# Shaping a minibinder against a DUF960 family protein

The starting design is a 69-residue minibinder that lays its third helix across the strands of a DUF960 family protein from *Ruminococcus flavefaciens*. Its N-terminus and its C-terminal tail also reach the target.

Target sequence: MVTKNNYISRGVDLSIPRELQLFIWRCMENLPELHDDVQIFELKQKGKLQRITHRTVEPDYRRNYDLSMEDPITQKIYVVEQKDFSTMLLASEA

Starting design: MRRYIRLVERFARTLRGPSDEDFRRIRRLLARLRRYADDPNSEAADRYFARLHRLVRRFPGSDEIVPRR

Computed backbone of the complex, before any changes:
């Protein structure tokens, strides 16, 4: 079950394209019932492709996605789950 | 990361109820995370942040530590 409320930080709102935000939230929707409270998304340019690495610490998990994007970006994002909401923020904003 | 560290330190001073071990673990994780405060790209920073969040979220008032829009 996905948390009831989803929030994004100002840095995410200003710097992360909506398409990538939606992709990340979709990854959150597909999480197994038992999962880490912090989900890490590393965004990197790979030529004309947007590489996204989805990681967690416990369990130690890593999965890569390559998406076709007009303007790939480099950024690290956390999605932090709390009791009644989840927040997407830049790791630098934490 | 510096904001999170500062807020957790302030939060920890006001806590009542954590076991001595929980408090010691919070302090240890803060010290380790502080080493990476200016390097958010570090995987070690990710590890200490995630562990500290898991521990801190169990206590009342912790919702204020992570920014919301």

In the middle of helix 3, the binder's Phe49, Ala50 and His53 cover a largely nonpolar patch formed by the target's Val38, Val57, Tyr78 and Val80. Charged residues flank them, with binder Glu43 and Asp46 facing basic target residues at one end and binder Arg54 and Arg57 facing acidic ones at the other.

Every structure and every verdict on binding here comes from computation, and none from measurement. Each candidate makes one or two swaps in the binder and is compared with the working design, the best version found up to that point.

## The ends of helix 3 and the N-terminus

The first candidate combines N41D and R57Q. Binder Asn41 makes a backbone hydrogen bond to target Lys76, while Arg57 forms a salt bridge with target Asp37. The prediction is essentially unchanged, and the starting design stays. Asp41 keeps the hydrogen bond, as expected of a backbone contact. Gln57 leaves Asp37 for target Gln82, and binder His53 now touches Asp37, so gains and losses may roughly cancel.

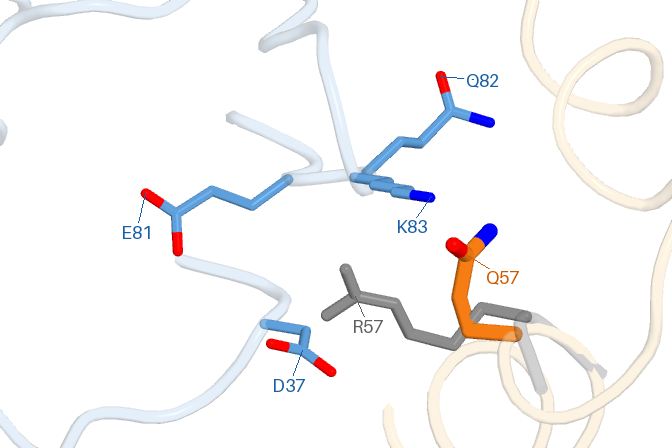
R57Q with the old side chain in gray, the new one in orange, and target Asp37, Glu81, Gln82 and Lys83 in blue. Only one of the repeated predictions is pictured each time, with dashes for its possible hydrogen bonds; the text follows the consensus of the predictions, so the two can differ.

M1F and E43D alter Met1, which rests against target Ala94, and Glu43, which lies along target Arg55 and pairs with target Arg62. The modelled interaction gets weaker. Phe1 adds contact with target Tyr78, but the shorter Asp43 pairs with Arg55 in place of Arg62, and binder Asp46 fits less closely against target Lys76. Either swap could be responsible.

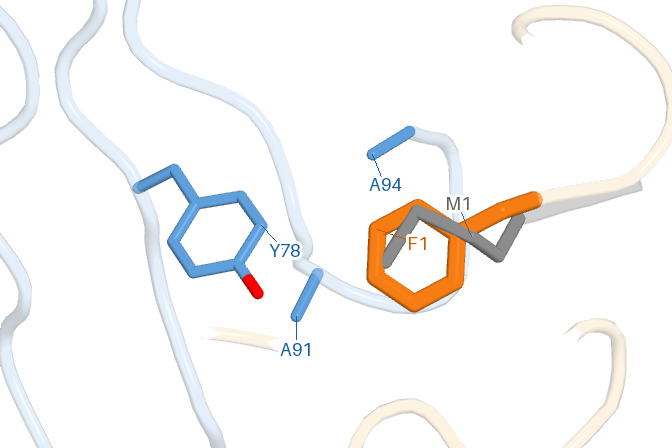
M1F beside target Tyr78, Ala91 and Ala94.

R54H replaces an arginine that forms salt bridges with target Asp36 and Glu58. The candidate comes out about level in the prediction and is not adopted. His54 hydrogen-bonds to target Asp37, binder Arg57 bonds to the backbone of target Gln82, and binder Val66 reaches target Thr87. These additions may offset the lost charge pairs.

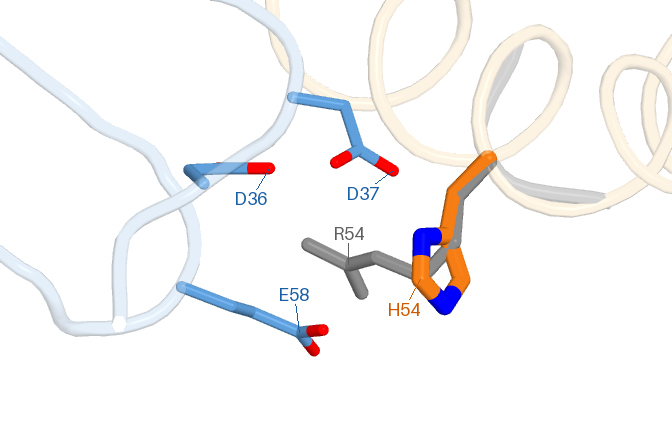
R54H among target Asp36, Asp37 and Glu58.

## The central patch and its surroundings

The next candidate carries E43Q and F49D. Glu43 faces the target's arginines, and Phe49 nestles among target Val38, Tyr78, Val80 and Ala94. The pair is computed to be strongly unfavorable, and the binder can no longer be placed reliably. Burying a carboxylate in a nonpolar patch is a likely cause, since it must shed water without gaining a partner, though the lost charge at position 43 may contribute.

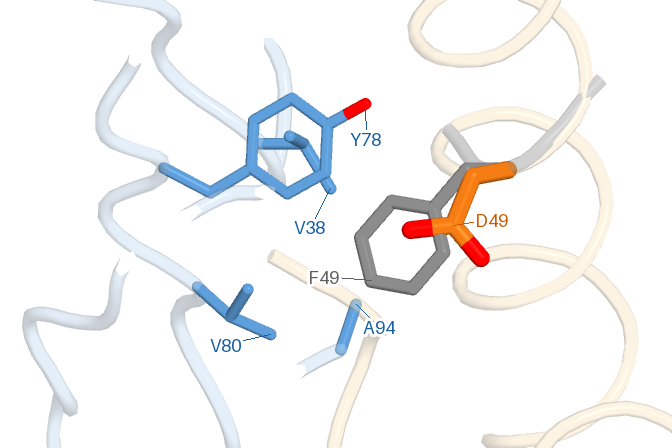
F49D, with the variant laid onto the earlier design's pose, near target Val38, Tyr78, Val80 and Ala94.

R2N changes a helix 1 arginine that only grazes target Ala94. This candidate falls behind in the prediction. Asn2 is just as marginal at the interface, so the contacts do not explain the loss.

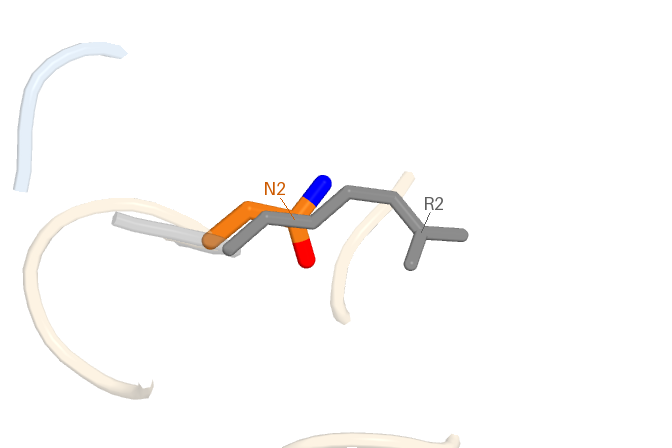
R2N, with no target residue close enough to be drawn.

In the tail, V66I enlarges a valine that lies against target Val80 and Gln82. The modelled interface improves, and this becomes the working design. Ile66 keeps those neighbors and also reaches target Thr87 and Leu89. Its extra carbon probably fills spare room over the strands while preserving valine's branched shape.

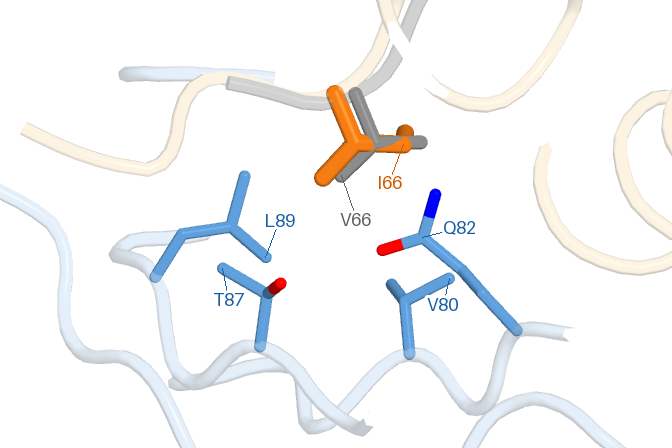
V66I against target Val80, Gln82, Thr87 and Leu89.

R57F puts an aromatic ring in place of the arginine paired with target Asp37. The modelled interaction gets much weaker. Phe57 lies against target Gln82 and Lys83, and the salt bridge is gone. Glutamine also gave up that bridge, with no net penalty alongside N41D, so the trouble may lie partly in placing a nonpolar group among polar neighbors.

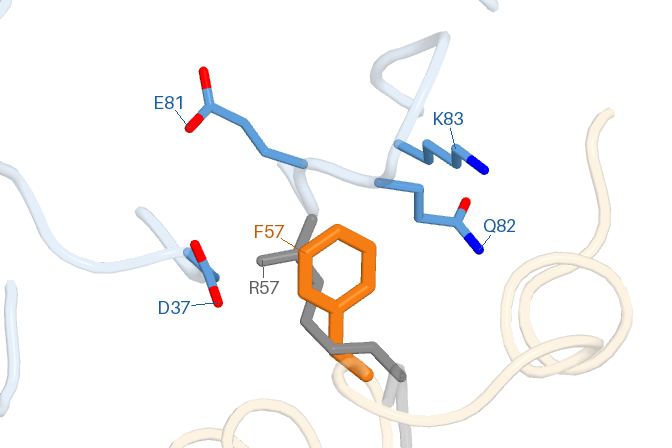
R57F near target Asp37, Glu81, Gln82 and Lys83.

F49L substitutes a smaller nonpolar side chain for the ring that touches target Val38, Tyr78, Val80 and Ala94. The modelled interface deteriorates. Leu49 reaches only Tyr78, and other contacts loosen, including binder Met1 against Ala94 and the hydrogen bond from binder His53 to the backbone of target Glu81. Nonpolar character alone seems insufficient here, and the ring's breadth probably helps seat the whole helix.

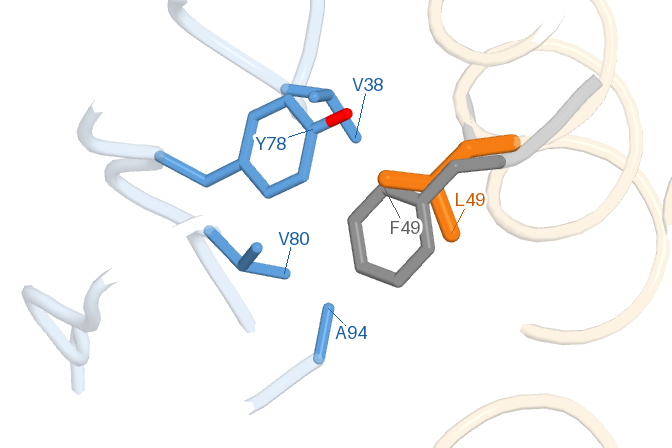
F49L among target Val38, Tyr78, Val80 and Ala94.

## The strands beneath the tail and helix 3

R57M and I66F change the partner of target Asp37 and the isoleucine spanning target Val80, Gln82, Thr87 and Leu89. Together they are computed to be unfavorable. Met57 turns to Gln82, Phe66 loses Thr87 and Leu89, and binder Pro67 also leaves Leu89. A larger side chain need not cover more surface, although the cost cannot be assigned to either swap alone.

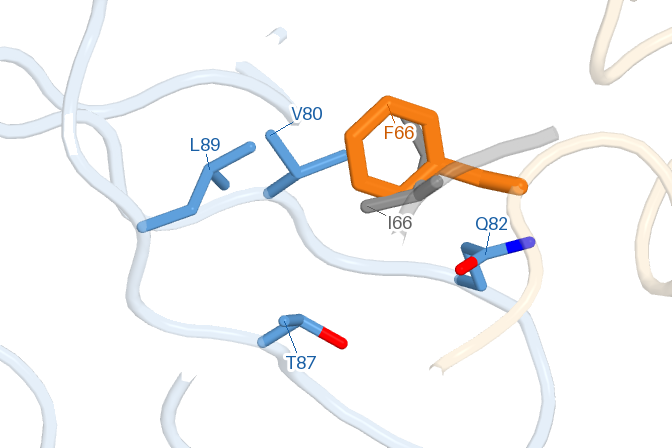
I66F over target Val80, Gln82, Thr87 and Leu89.

Another candidate introduces E43F and P67F. In the working design's model, Glu43 only brushes target Arg55, and Pro67 rests on target Leu89. The prediction puts this pair behind. Phe43 meets target Arg55 and Val57, while Phe67 trades Leu89 for target Gln82, Phe85 and Thr87. Binder Asp46 loses its salt bridge to Arg55, suggesting that the added rings disturb more than they supply.

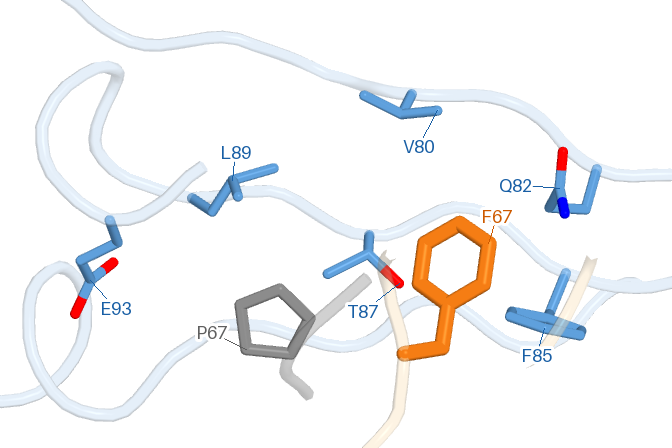
P67F amid target residues including Gln82, Phe85, Thr87 and Leu89.

N41D is next combined with H53F. Asn41 bonds through its backbone to target Lys76, while His53 touches target Val38 and Val80 and hydrogen-bonds to the backbone of target Glu81. The modelled interaction gets stronger, and both swaps join Ile66 in the working design. Asp41 retains the backbone bond. Phe53 gives up histidine's hydrogen bond but contacts target Asp37, Val38, Val80 and Glu81, and binder Met1 reaches target Tyr78. A nonpolar ring plausibly suits the valines better, though H53F is never tested alone.

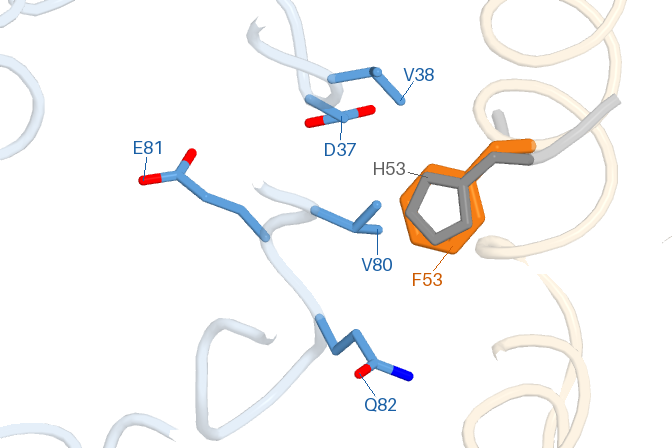
H53F beside target Asp37, Val38, Val80, Glu81 and Gln82.

## The binder's two ends

M1F now appears by itself. Met1 touches target Tyr78 and Ala94 and shares a backbone hydrogen bond with the latter. The swap is computed to be unfavorable. Phe1 keeps both neighbors but loses that bond. Binder Tyr4 also leaves Ala94, and binder Asp41 loses its bond to target Lys76. The rigid ring may fit this edge less easily than flexible methionine.

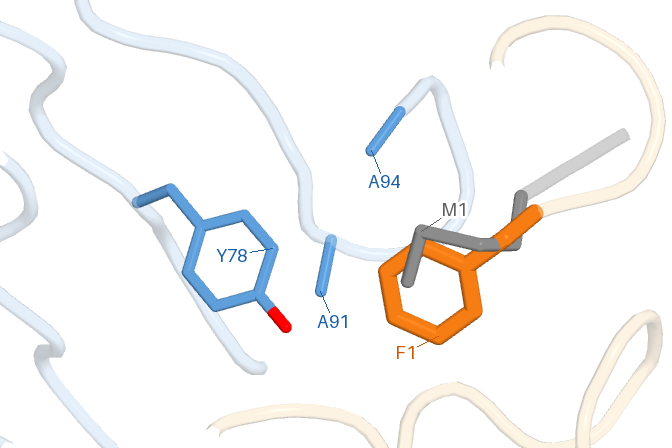
M1F next to target Tyr78, Ala91 and Ala94.

At the opposite terminus, R69Y replaces an arginine whose backbone hydrogen-bonds to that of target Arg10. The modelled interaction weakens. Tyr69 lies against target Ser9 without that bond, while binder Ile66 slips from target Leu89 and binder Phe53 from target Glu81. Accommodating the ring may pull the tail out of position.

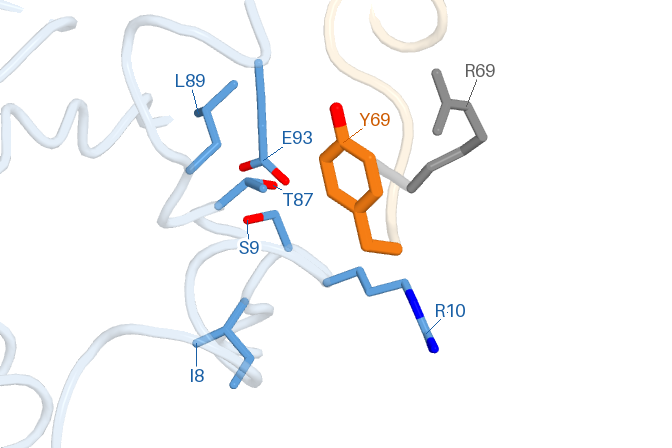
R69Y, with the old binder laid onto the new pose, near target residues including Ile8, Ser9 and Arg10.

E64V changes a tail glutamate that has no lasting contact with the target. It comes out behind in the prediction. Val64 finds no partner either, and binder Arg69 even gains a backbone bond to target Ile8, so the contacts leave this result unexplained.

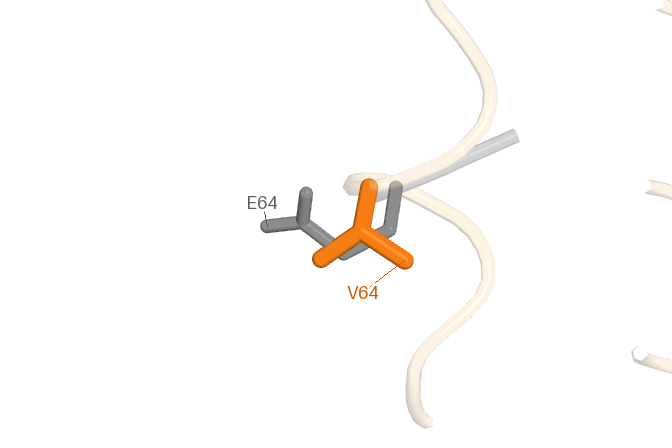
E64V, with no target residue near enough to appear.

Y4F and R69Q act on both ends, where Tyr4 leans on target Ala94 and Arg69 bonds to the backbone of target Arg10. The modelled interface deteriorates. Phe4 makes a backbone hydrogen bond with Ala94, whereas Gln69 only skims target Ser9 and Arg10. A looser tail would agree with the R69Y result, but removing the Tyr4 hydroxyl may also matter.

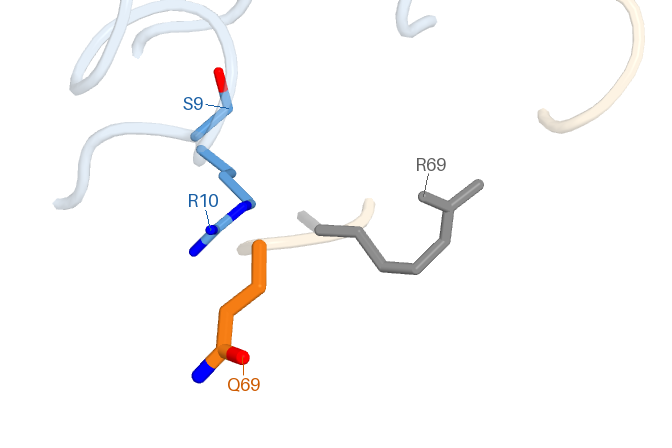
R69Q beside target Ser9 and Arg10.

## The polar rim around target Asp37

R57M, this time alone, removes the charge paired with target Asp37 while keeping a long, flexible side chain. The candidate lands far behind in the prediction. Met57 settles against target Gln82 instead. Since methionine fares like phenylalanine, lost charge and polarity are a likelier explanation than ring bulk.

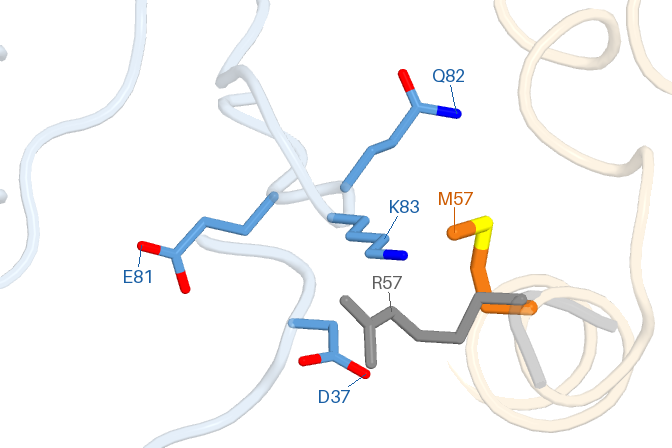
R57M among target Asp37, Glu81, Gln82 and Lys83.

R3A and R57V shorten two arginines, of which Arg3 lightly touches target Glu93 and Ala94 and Arg57 pairs with target Asp37. The modelled interface deteriorates sharply. Ala3 remains peripheral, Val57 contacts target Gln82, and in the tail Ile66 leaves Gln82 and Arg68 leaves target Phe85. This fits the other nonpolar swaps at position 57, although R3A may share the blame.

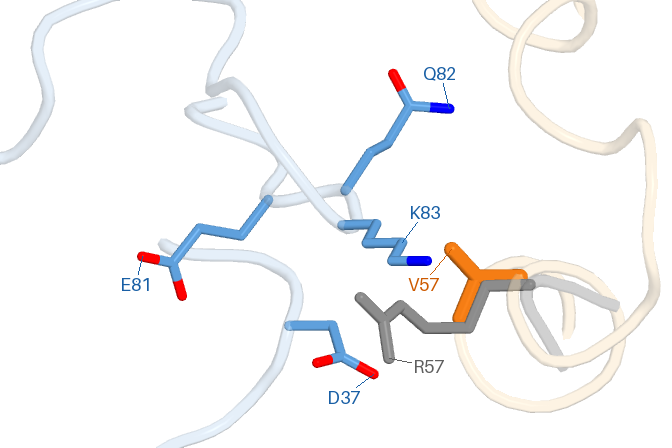
R57V facing target Asp37, Glu81, Gln82 and Lys83.

## The tail and the start of helix 3

I65L moves the branch point of a tail side chain that makes no consistent target contact. The candidate comes out ahead in the prediction, and Leu65 enters the working design. It still has no regular target partner, but binder Arg69 gains a salt bridge with target Asp13 and a backbone bond with target Ile8. Meanwhile, binder Pro40 leaves target Ala91 and Asp41 loses its bond to target Lys76. The benefit is probably indirect, with leucine letting the tail settle differently.

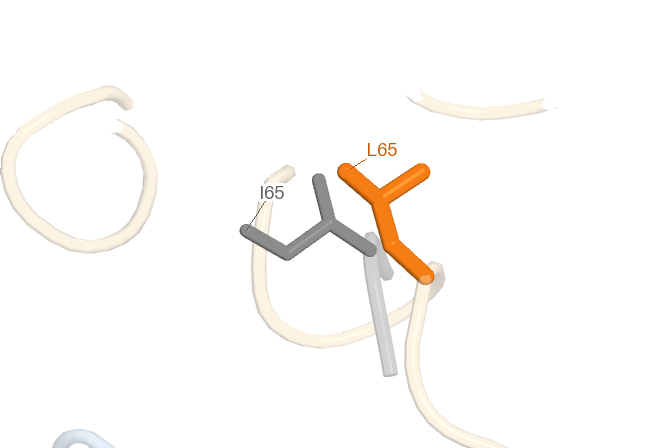
I65L, with no target residue within drawing range.

E43F and D46Q remove two negative charges. Glu43 forms salt bridges with target Arg55 and Arg62. Asp46 pairs with target Arg55 and Lys76, touches target Ile40 and hydrogen-bonds to target Tyr78. Both acids also sit near the like charge of target Glu42. The combination is computed to be highly unfavorable, and no dependable binding arrangement emerges. The salt bridges probably outweigh any repulsion from Glu42, though the effects of the two swaps cannot be separated.

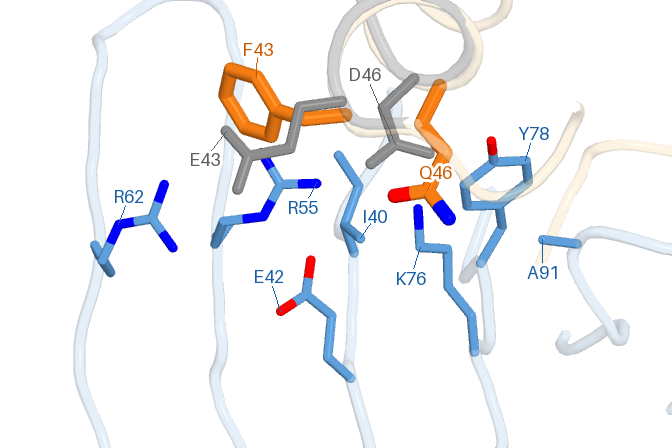
D46Q and E43F, with the variant laid onto the earlier design's pose, near target residues including Glu42, Arg55, Arg62, Lys76 and Tyr78.

## The whole interface

The best design overall carries N41D, H53F, I65L and V66I. It comes out far ahead of the start in the prediction, and its interface is modelled with confidence.

Final design: MRRYIRLVERFARTLRGPSDEDFRRIRRLLARLRRYADDPDSEAADRYFARLFRLVRRFPGSDELIPRR

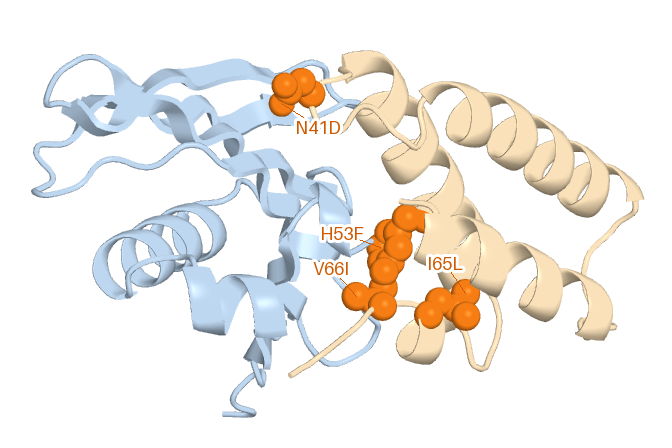
The final complex, with the target in pale blue, the binder in pale orange, and side chains that differ from the start as orange spheres.

For this target, the predictions favor a helix with an aromatic center and oppositely charged ends. Binder Phe49 and Phe53, the latter introduced together with Asp41, cover the patch around target Val38 and Val80. Binder Glu43 and Asp46 supply acids for target Arg55, Arg62 and Lys76, although the evidence for them comes from paired swaps. At the other end, binder Arg57 suits target Asp37, with glutamine tolerated alongside N41D, and position 54 accepts arginine or histidine.

Beyond the helix, the predictions favor flexible Met1, Arg2, Glu64 and Leu65 in the binder, a medium-sized branched Ile66 reaching target Thr87 and Leu89, and Arg69 securing the tail near target Ile8 and Asp13. They argue against a smaller or charged residue at binder position 49, nonpolar residues at 57, neutralizing both 43 and 46, and aromatic rings at the first or last residue.